# A nanobody against a PqqD family protein

The target was a PqqD family protein from Alphaproteobacteria.

Target sequence: MIHRQGDWVAARVGDEMVMMSVSNGQYLGLNMVGACIWDMLETPKSIDAIEAQLLTQFDVSAETCRAEVAAFIEKLAAQQAIAIDQQ

Starting nanobody, numbered sequentially rather than by an antibody scheme: QVQLQESGGGLVQAGGSLRLSCTTSGRNSSNMPKSWFRQAPGEEREFVGAIDFLFGRIYYADSVKGRFTISRDNAKNTFYLQMNSLKTEDTAVYYCAAQDVFFSPYFAENYDYWGQGTQVTVSS

Backbone model:
């Protein structure tokens, strides 16, 4: 399961999102689809659940979507915006 | 590892055209969003344009819109910046860059992979 962590706060700028960690003084810019993923994580989600929801909302291939979501999750974890629990 | 290599820079007269190329290599690099940034002496890197292959979106800075065009080859390992109606203020080192999907195209700090840069000089 993937869940939000840290003190990241987010604000929408148009259809994009800017996230900032107060304690770390860092920020991330997310595009519209990245912002949708962050919204999904208001509650814990598996990577499969994130992929399934993206496939219903956007016209993208499942194979490519899986690889890109995994890379995105790794980057968010490296920035301590999320944690991955073994389930 | 993703690696990027720019080519096609040079000297051109104002009003002229130039085409830059960026060749990418590395596993799974073909679907990564790609961008062009430029940097004039004493300035910060400036966003020029980007392409998001997965969602089919192309972005341009207002200063280049209508003059520059981003495209790619069918193999997705090379993408291009066609620069038309060049102005002296377009003089800069041009960089190609790649980032993970889902990040804003406009922020240089989101890009993890950068080329070495190619000089474009526009003379009056």
């Amino acid at each position: 399961m993937i869940h939000r962590q840290g003190d990241w706060v987010a604000a929408r700028v148009g259809d994009e999102m800017v996230m900032m960690s107060v304690s770390n003084g860092q920020y991330l810019g997310l595009n519209m689809v990245g912002a949708c993923i962050w919204d999904m994580l208001e509650t814990p989600k598996s990577i499969d659940a994130i992929e399934a929801q993206l496939l219903t909302q956007f016209d993208v291939s499942a194979e490519t979507c899986r690889a890109e979501v995994a890379a995105f999750i790794e980057k968010l974890a490296a920035q301590q915006a999320i944690a991955i629990d073994q389930q | 590892q993703v690696q990027l290599q720019e080519s096609g820079g040079g000297l051109v007269q104002a009003g002229g055209s130039l085409r830059l190329s960026c060749t990418t290599s590395g596993r799974n690099s073909s679907n990564m969003p790609k961008s062009w940034f430029r940097q004039a002496p004493g300035e910060e890197r400036e966003f020029v344009g980007a392409i998001d292959f997965l969602f089919g979106r192309i972005y341009y800075a207002d200063s280049v819109k209508g003059r520059f065009t981003i495209s790619r080859d069918n193999a997705k390992n090379t993408f291009y910046l066609q620069m038309n109606s060049l102005k002296t203020e377009d003089t800069a080192v041009y960089y190609c860059a790649a980032q993970d999907v889902f990040f804003s195209p406009y922020f240089a700090e989101n890009y993890d992979y950068w080329g070495q840069g190619t000089q474009v000089t526009v003379s009056s």

All structures and outcomes here were computed, and none was tested at the bench.

## CDR3 and the neighbouring CDR2 contacts

Step 1 made D52H+F102T+N110A in the binder. Phe102 of CDR3 had lain against target Val33, Gly34, Ile37, Leu54, Glu68, Val69 and Phe72, with a main-chain hydrogen bond to target Asn31. Binder Asp52 had grazed that asparagine, and Asn110 had bonded to the backbone of target Gly29. Computed binding fell steeply. No reliable pose emerged, plausibly because threonine could not cover the ring's largely apolar site.

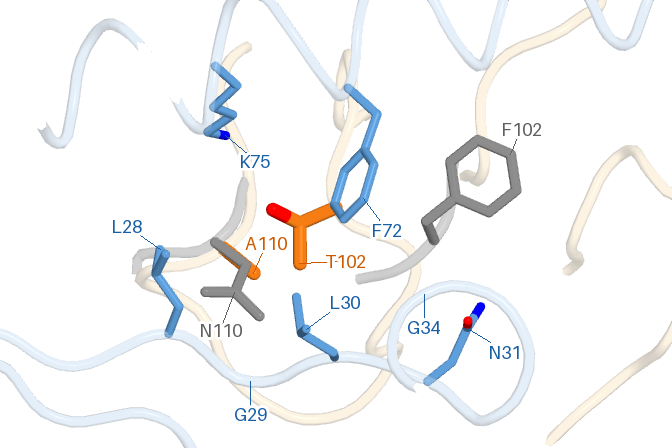
F102T+N110A laid onto the earlier pose near target Gly29, Asn31 and Phe72, with old side chains gray, new ones orange and target residues blue. Each close-up shows one of several predicted models, with close polar atoms joined by dashes; the discussion ignores those that don't recur across predictions.

Step 2, R57L+F102Y+N110T, changed the same CDR3 pair and Arg57 of CDR2, which had brushed target Asp15 and Met32. It ranked lower than the start. The pose shifted: Leu57 met target Asn31 and Met32, Thr110 had no stable partner, and Tyr102 lay on target Gly29, Leu30 and Asn31. The added hydroxyl may have suited the apolar site poorly.

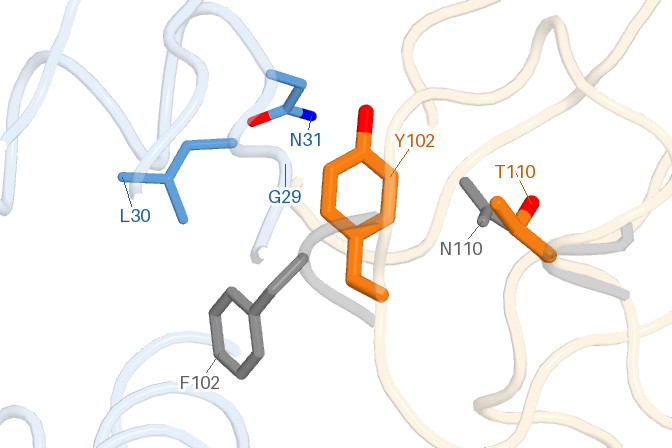
F102Y+N110T by target Gly29, Leu30 and Asn31, with the old binder laid onto the new pose.

Step 3 was L54I+E109L+D112R. Binder Leu54 had rested on target Val60, Thr64 and Glu68, Glu109 had hydrogen-bonded to target Tyr27, and Asp112 had formed a salt bridge with target Lys75. The variant was predicted to bind more weakly. Ile54 only grazed target Thr64, and both polar links disappeared, as expected with an apolar leucine and a reversed charge.

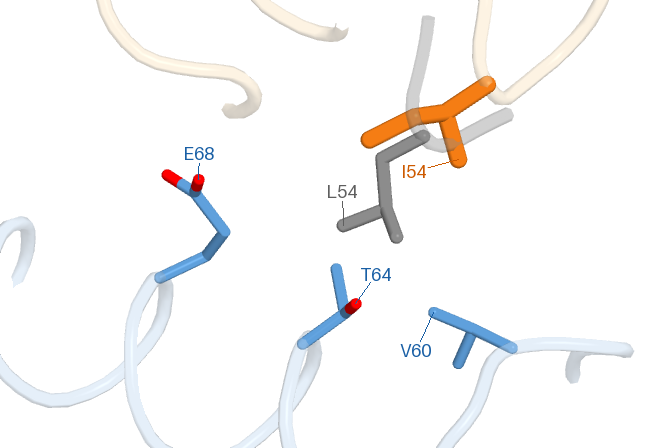
L54I beside target Val60, Thr64 and Glu68.

Step 4, F102R+F103H, replaced the ring in the apolar site and its neighbour Phe103, which had touched target Leu30, Phe72 and Lys75. The predicted loss was large. The binder could not be placed with confidence, probably because this surface offered polar side chains little in return for shedding water.

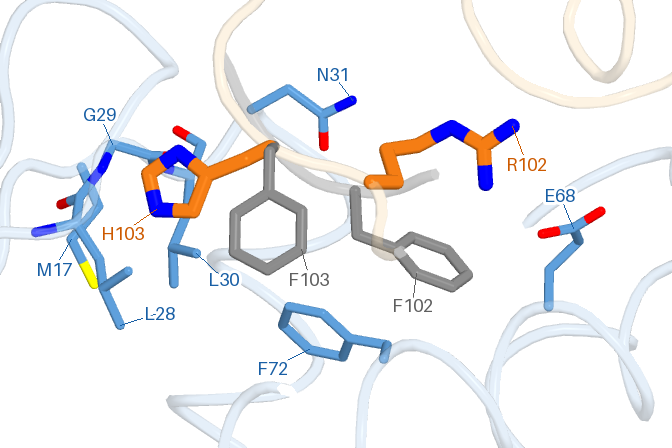
F102R+F103H laid onto the earlier pose near target Leu30, Glu68 and Phe72.

Step 5 was M32R+F55K+D100G. Binder Met32 had lacked a steady partner, Phe55 had covered target Val33, Phe58 and Val60, and Asp100 had skimmed target Lys75. Computed binding was essentially unchanged, so the starting design was kept. Lys55 and binder Leu54 lost packing, while Arg32 formed a salt bridge with target Glu68, which may have compensated.

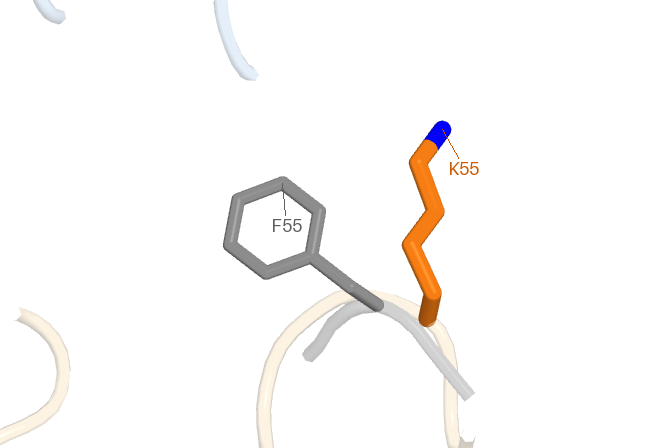
F55K, with the old binder laid onto the new pose and no target residue near enough to draw.

## CDR3 along the target strand

Step 6, K34T+F103L+N110D, altered binder Lys34, which had no lasting contact, along with Phe103 on target Leu30 and Phe72 and Asn110 at target Gly29. It ranked far lower. No dependable pose remained to explain why, though leucine may have been a poor substitute for a flat ring.

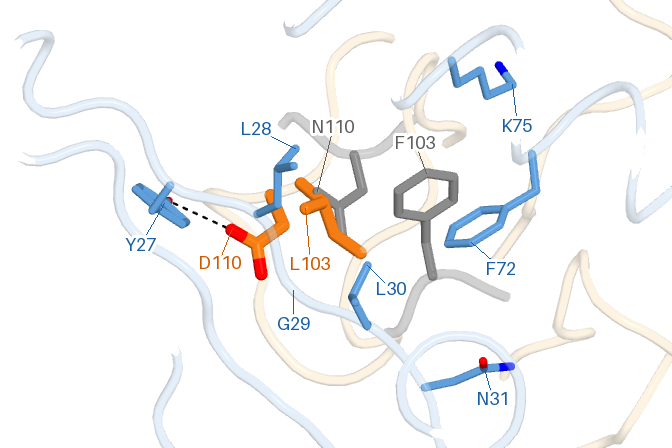
F103L+N110D near target Gly29, Leu30, Phe72 and Lys75.

Step 7, F103G+Y106A+N110D, revisited those CDR3 positions and added Tyr106, which had leaned on target Glu16. It was predicted to be severely damaging. Again the pose was uncertain, and losing the Phe103 side chain was a plausible but unisolated cause.

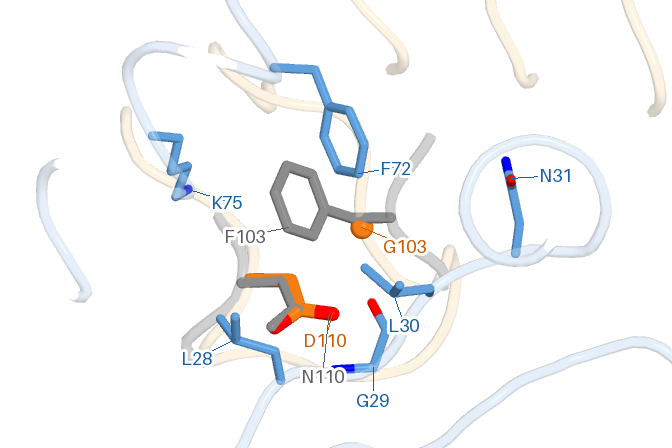
F103G+N110D laid onto the earlier pose near target Gly29, Leu30 and Phe72.

## The rim of the interface

Step 8 made R57K+D100G, where Arg57 had lightly touched target Asp15 and Met32, and Asp100 target Lys75. Computed binding went up, and this became the best design so far. Neither new residue held a steady contact, and CDR2 lost packing on target Phe58 and Val60, so the contacts did not explain the gain. Glycine may have let CDR3 settle differently.

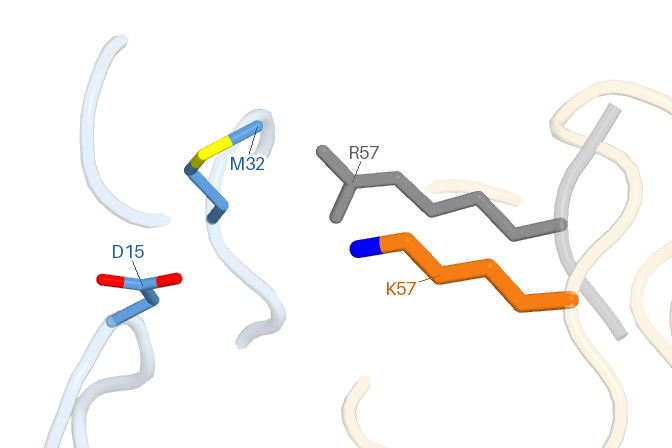
R57K near target Asp15 and Met32.

Step 9 added G100H+V101N+N110D to that design. Gly100 had been free, Val101 had touched target Glu68 and made a backbone hydrogen bond to target Asn31, and Asn110 had bonded to target Gly29 and Lys75. The variant was predicted to bind more tightly, and its mutations were carried forward with Lys57. His100 rested on target Ala71, Asn101 hydrogen-bonded to target Glu68, and Asp110 kept the bond to target Gly29. The new helix contacts probably helped, though no mutation could be credited alone. The result also made N110D a less likely culprit in steps 6 and 7.

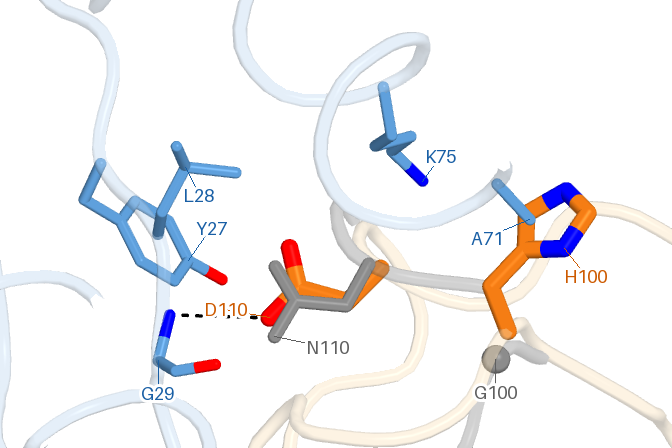
G100H+N110D with target Tyr27, Gly29, Ala71 and Lys75.

## The middle of CDR3

Step 10 was F103L+P105G+F107I. In the best design so far, Phe103 lay on target Leu30, Phe72, Lys75 and Leu76, Pro105 grazed target Glu16, and Phe107 covered target Tyr27 and Gly29. Computed binding dropped sharply. The binder docked differently, with Leu103 just reaching target Leu28 and Gly29 and the other new residues disengaged. Smaller side chains and a looser backbone may both have spoiled the fit.

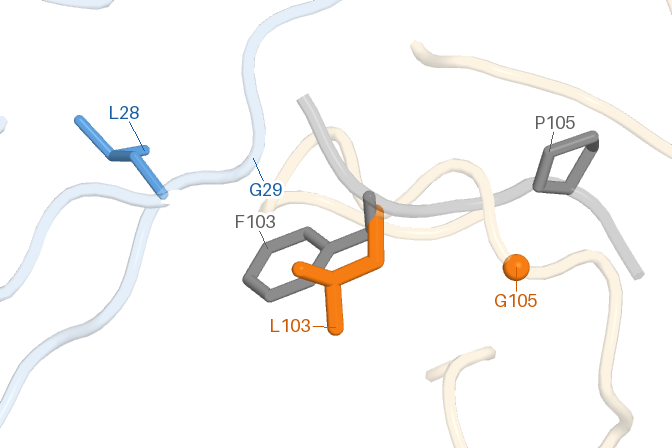
F103L+P105G by target Leu28 and Gly29, with the old binder laid onto the new pose.

Step 11, F102Q+F103D+P105R, replaced both rings touching target Phe72 and the proline near target Glu16. It ranked far lower. In a different pose, Gln102 met target Gly29, Asp103 brushed target Tyr27, and Arg105 paired with target Glu16. That salt bridge apparently could not make up for the lost apolar packing.

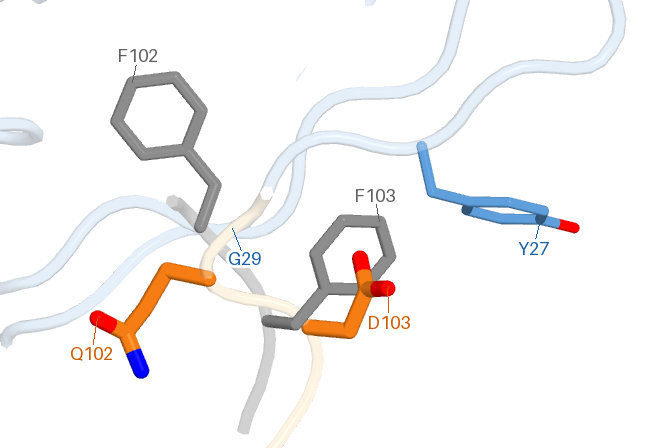
F102Q+F103D by target Tyr27 and Gly29, with the old binder laid onto the new pose.

## The target helix at Glu68

Step 12, N101P+P105G, changed the asparagine bonded to target Glu68 and the proline skimming target Glu16. A large predicted loss followed. Pro101 touched target Glu68 and Ala71 without the hydrogen bond, and Gly105 had no stable contact. The missing bond or altered loop geometry could have been responsible.

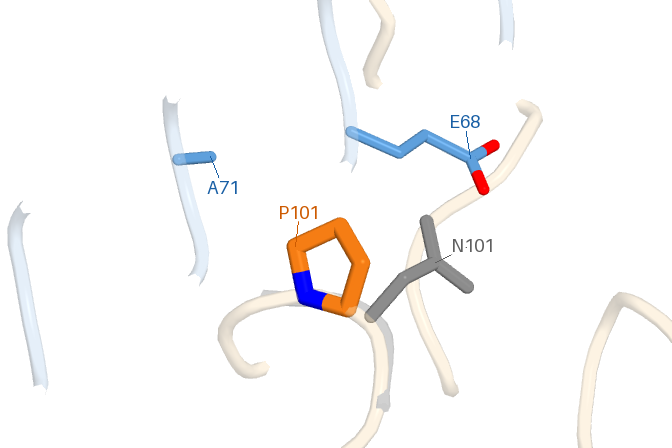
N101P against target Glu68 and Ala71.

Step 13 was Y59H+N101Y+D110Y. Binder Tyr59 had made no lasting contact, while Asn101 and Asp110 had bonded to target Glu68 and Gly29, respectively. The variant was predicted to bind much more weakly. His59 grazed target Glu16 and both tyrosines still bonded to those partners, Tyr101 through a backbone contact, but Phe107 left target Gly29. Extra bulk may have disturbed the loop, although the contacts changed little for so large a loss.

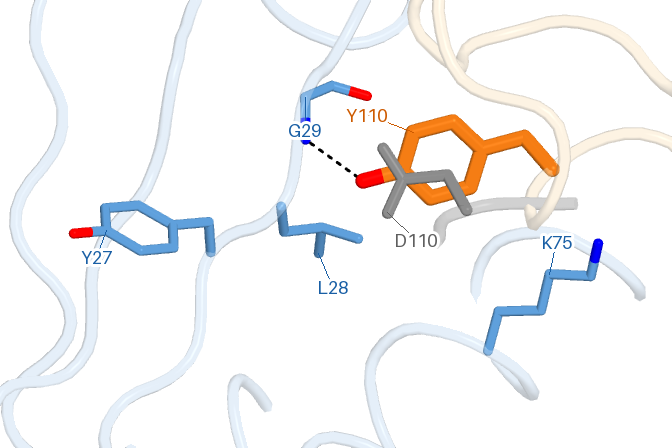
D110Y among target Tyr27, Leu28, Gly29 and Lys75.

Step 14, N31P+N101R, changed binder Asn31 of CDR1, which had brushed target Thr64 and Glu68, and Asn101, bonded to that glutamate. Computed binding went far down. Pro31 grazed target Glu68 and Arg101 formed a salt bridge with it, so the contacts gave no clear explanation.

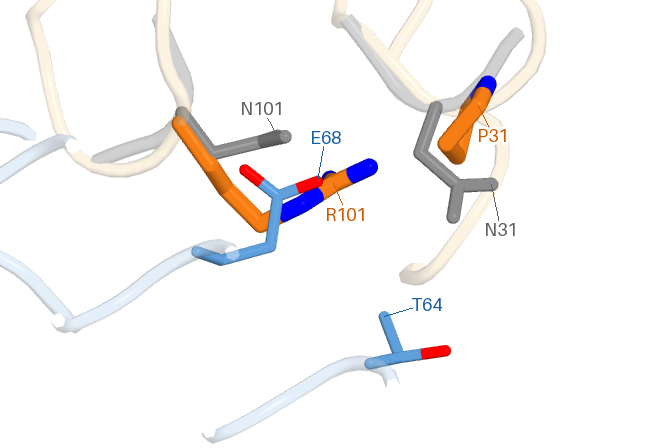
N31P+N101R by target Thr64 and Glu68.

## CDR3 across the helices and strand

Step 15, F102R+E109G, replaced the ring on target Val33, Ile37, Val69 and Phe72 and the glutamate bonded to target Tyr27. It ranked far below the best design so far. The pose changed, with Arg102 pairing with target Glu16 and Gly109 holding nothing steadily. The apolar site presumably could not accommodate a charge.

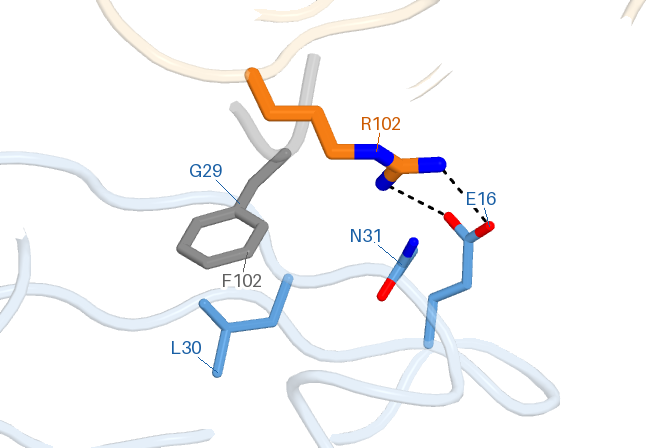
F102R by target Glu16, Gly29, Leu30 and Asn31, with the old binder laid onto the new pose.

Step 16 was F103E+F107M, where Phe103 had lain against target Leu30, Phe72, Lys75 and Leu76, and Phe107 against target Tyr27 and Gly29. It was predicted to be highly damaging. No trustworthy pose was found, suggesting that even the nearby lysine could not offset a carboxylate among apolar residues.

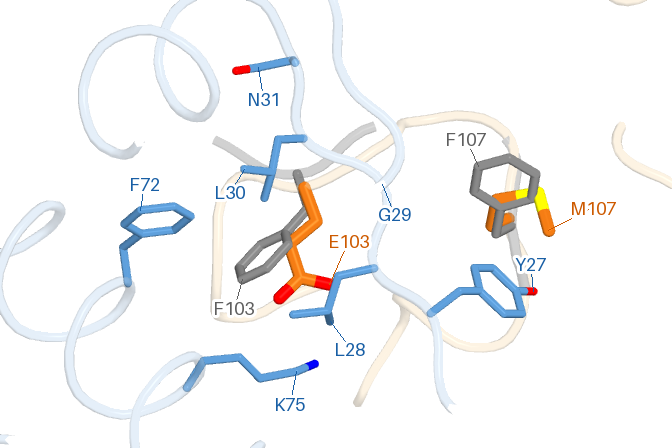
F103E+F107M laid onto the earlier pose near target Tyr27, Leu30, Phe72 and Lys75.

Step 17, Y59P+N101Y+Y106R, altered the binder's unengaged Tyr59, Asn101 at target Glu68, and Tyr106, now only grazing target Glu16. Computed binding fell a long way. Tyr101 lay on target Thr64 and Glu68, Arg106 still grazed target Glu16, Pro59 stayed free, and Lys57 gained a salt bridge with target Asp15. These contacts did not account for the loss; proline may have strained the binder's own fold, or tyrosine crowded the loop.

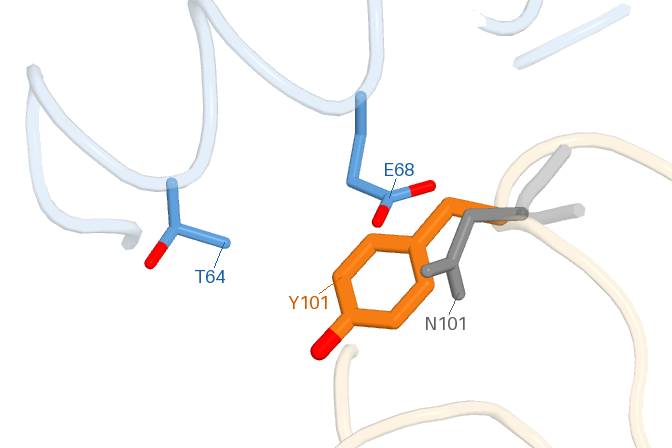
N101Y against target Thr64 and Glu68.

Step 18, F102N+D112E, changed the ring in the apolar site and the aspartate paired with target Lys75. The predicted loss was large. The binder had no convincing placement, more likely because of the lost ring than the lengthened acid.

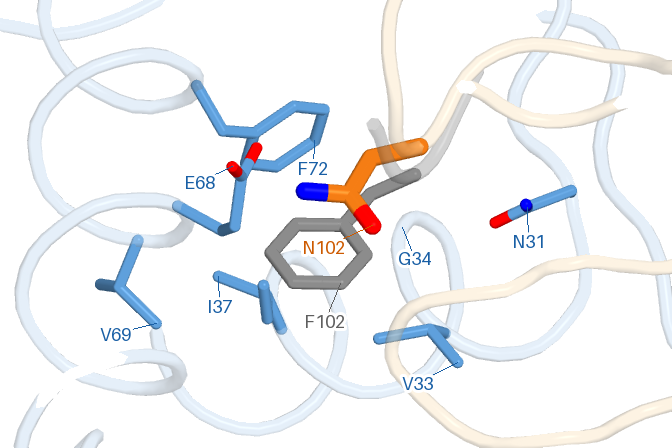
F102N among target Val33, Ile37, Val69 and Phe72.

## The interface as a whole

The overall best design came from step 9 and carried R57K+D100H+V101N+N110D relative to the start. It ranked far higher than the starting nanobody, with moderate confidence in its predicted interface.

Final sequence: QVQLQESGGGLVQAGGSLRLSCTTSGRNSSNMPKSWFRQAPGEEREFVGAIDFLFGKIYYADSVKGRFTISRDNAKNTFYLQMNSLKTEDTAVYYCAAQHNFFSPYFAEDYDYWGQGTQVTVSS

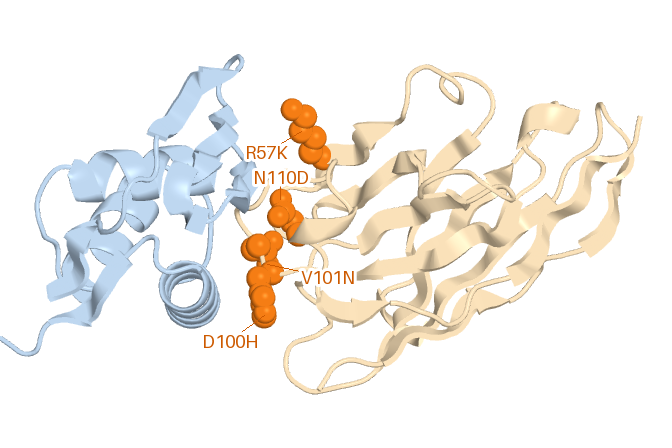
The final complex, with the target pale blue, the binder pale orange and side chains that differ from the start as orange spheres.

The predictions favored an interface carried by CDR3, with phenylalanines at binder positions 102 and 103 covering the apolar surface around target Phe72. Every variant that replaced either ranked lower, although all carried other mutations too. Main-chain hydrogen bonds from Phe102 to target Asn31 and from Ser104 to target Gly29 aligned the loop, and Ser104 also bonded to target Glu16.

Around that core, the favored binder had an aromatic ring at 107 over target Tyr27, and acids at 109, 110 and 112 for target Tyr27, the Gly29 backbone and Lys75, respectively. It placed histidine at 100 on target Ala71 and a compact hydrogen-bonding side chain at 101 by target Glu68. CDR2 packing through Phe55 appeared more negotiable. The predictions disfavored combinations that put smaller, polar or charged residues at 102 or 103, put proline or bulky residues at 101, replaced Pro105, or removed the acids at 109 and 112. A new salt bridge was never enough to make a variant rank higher.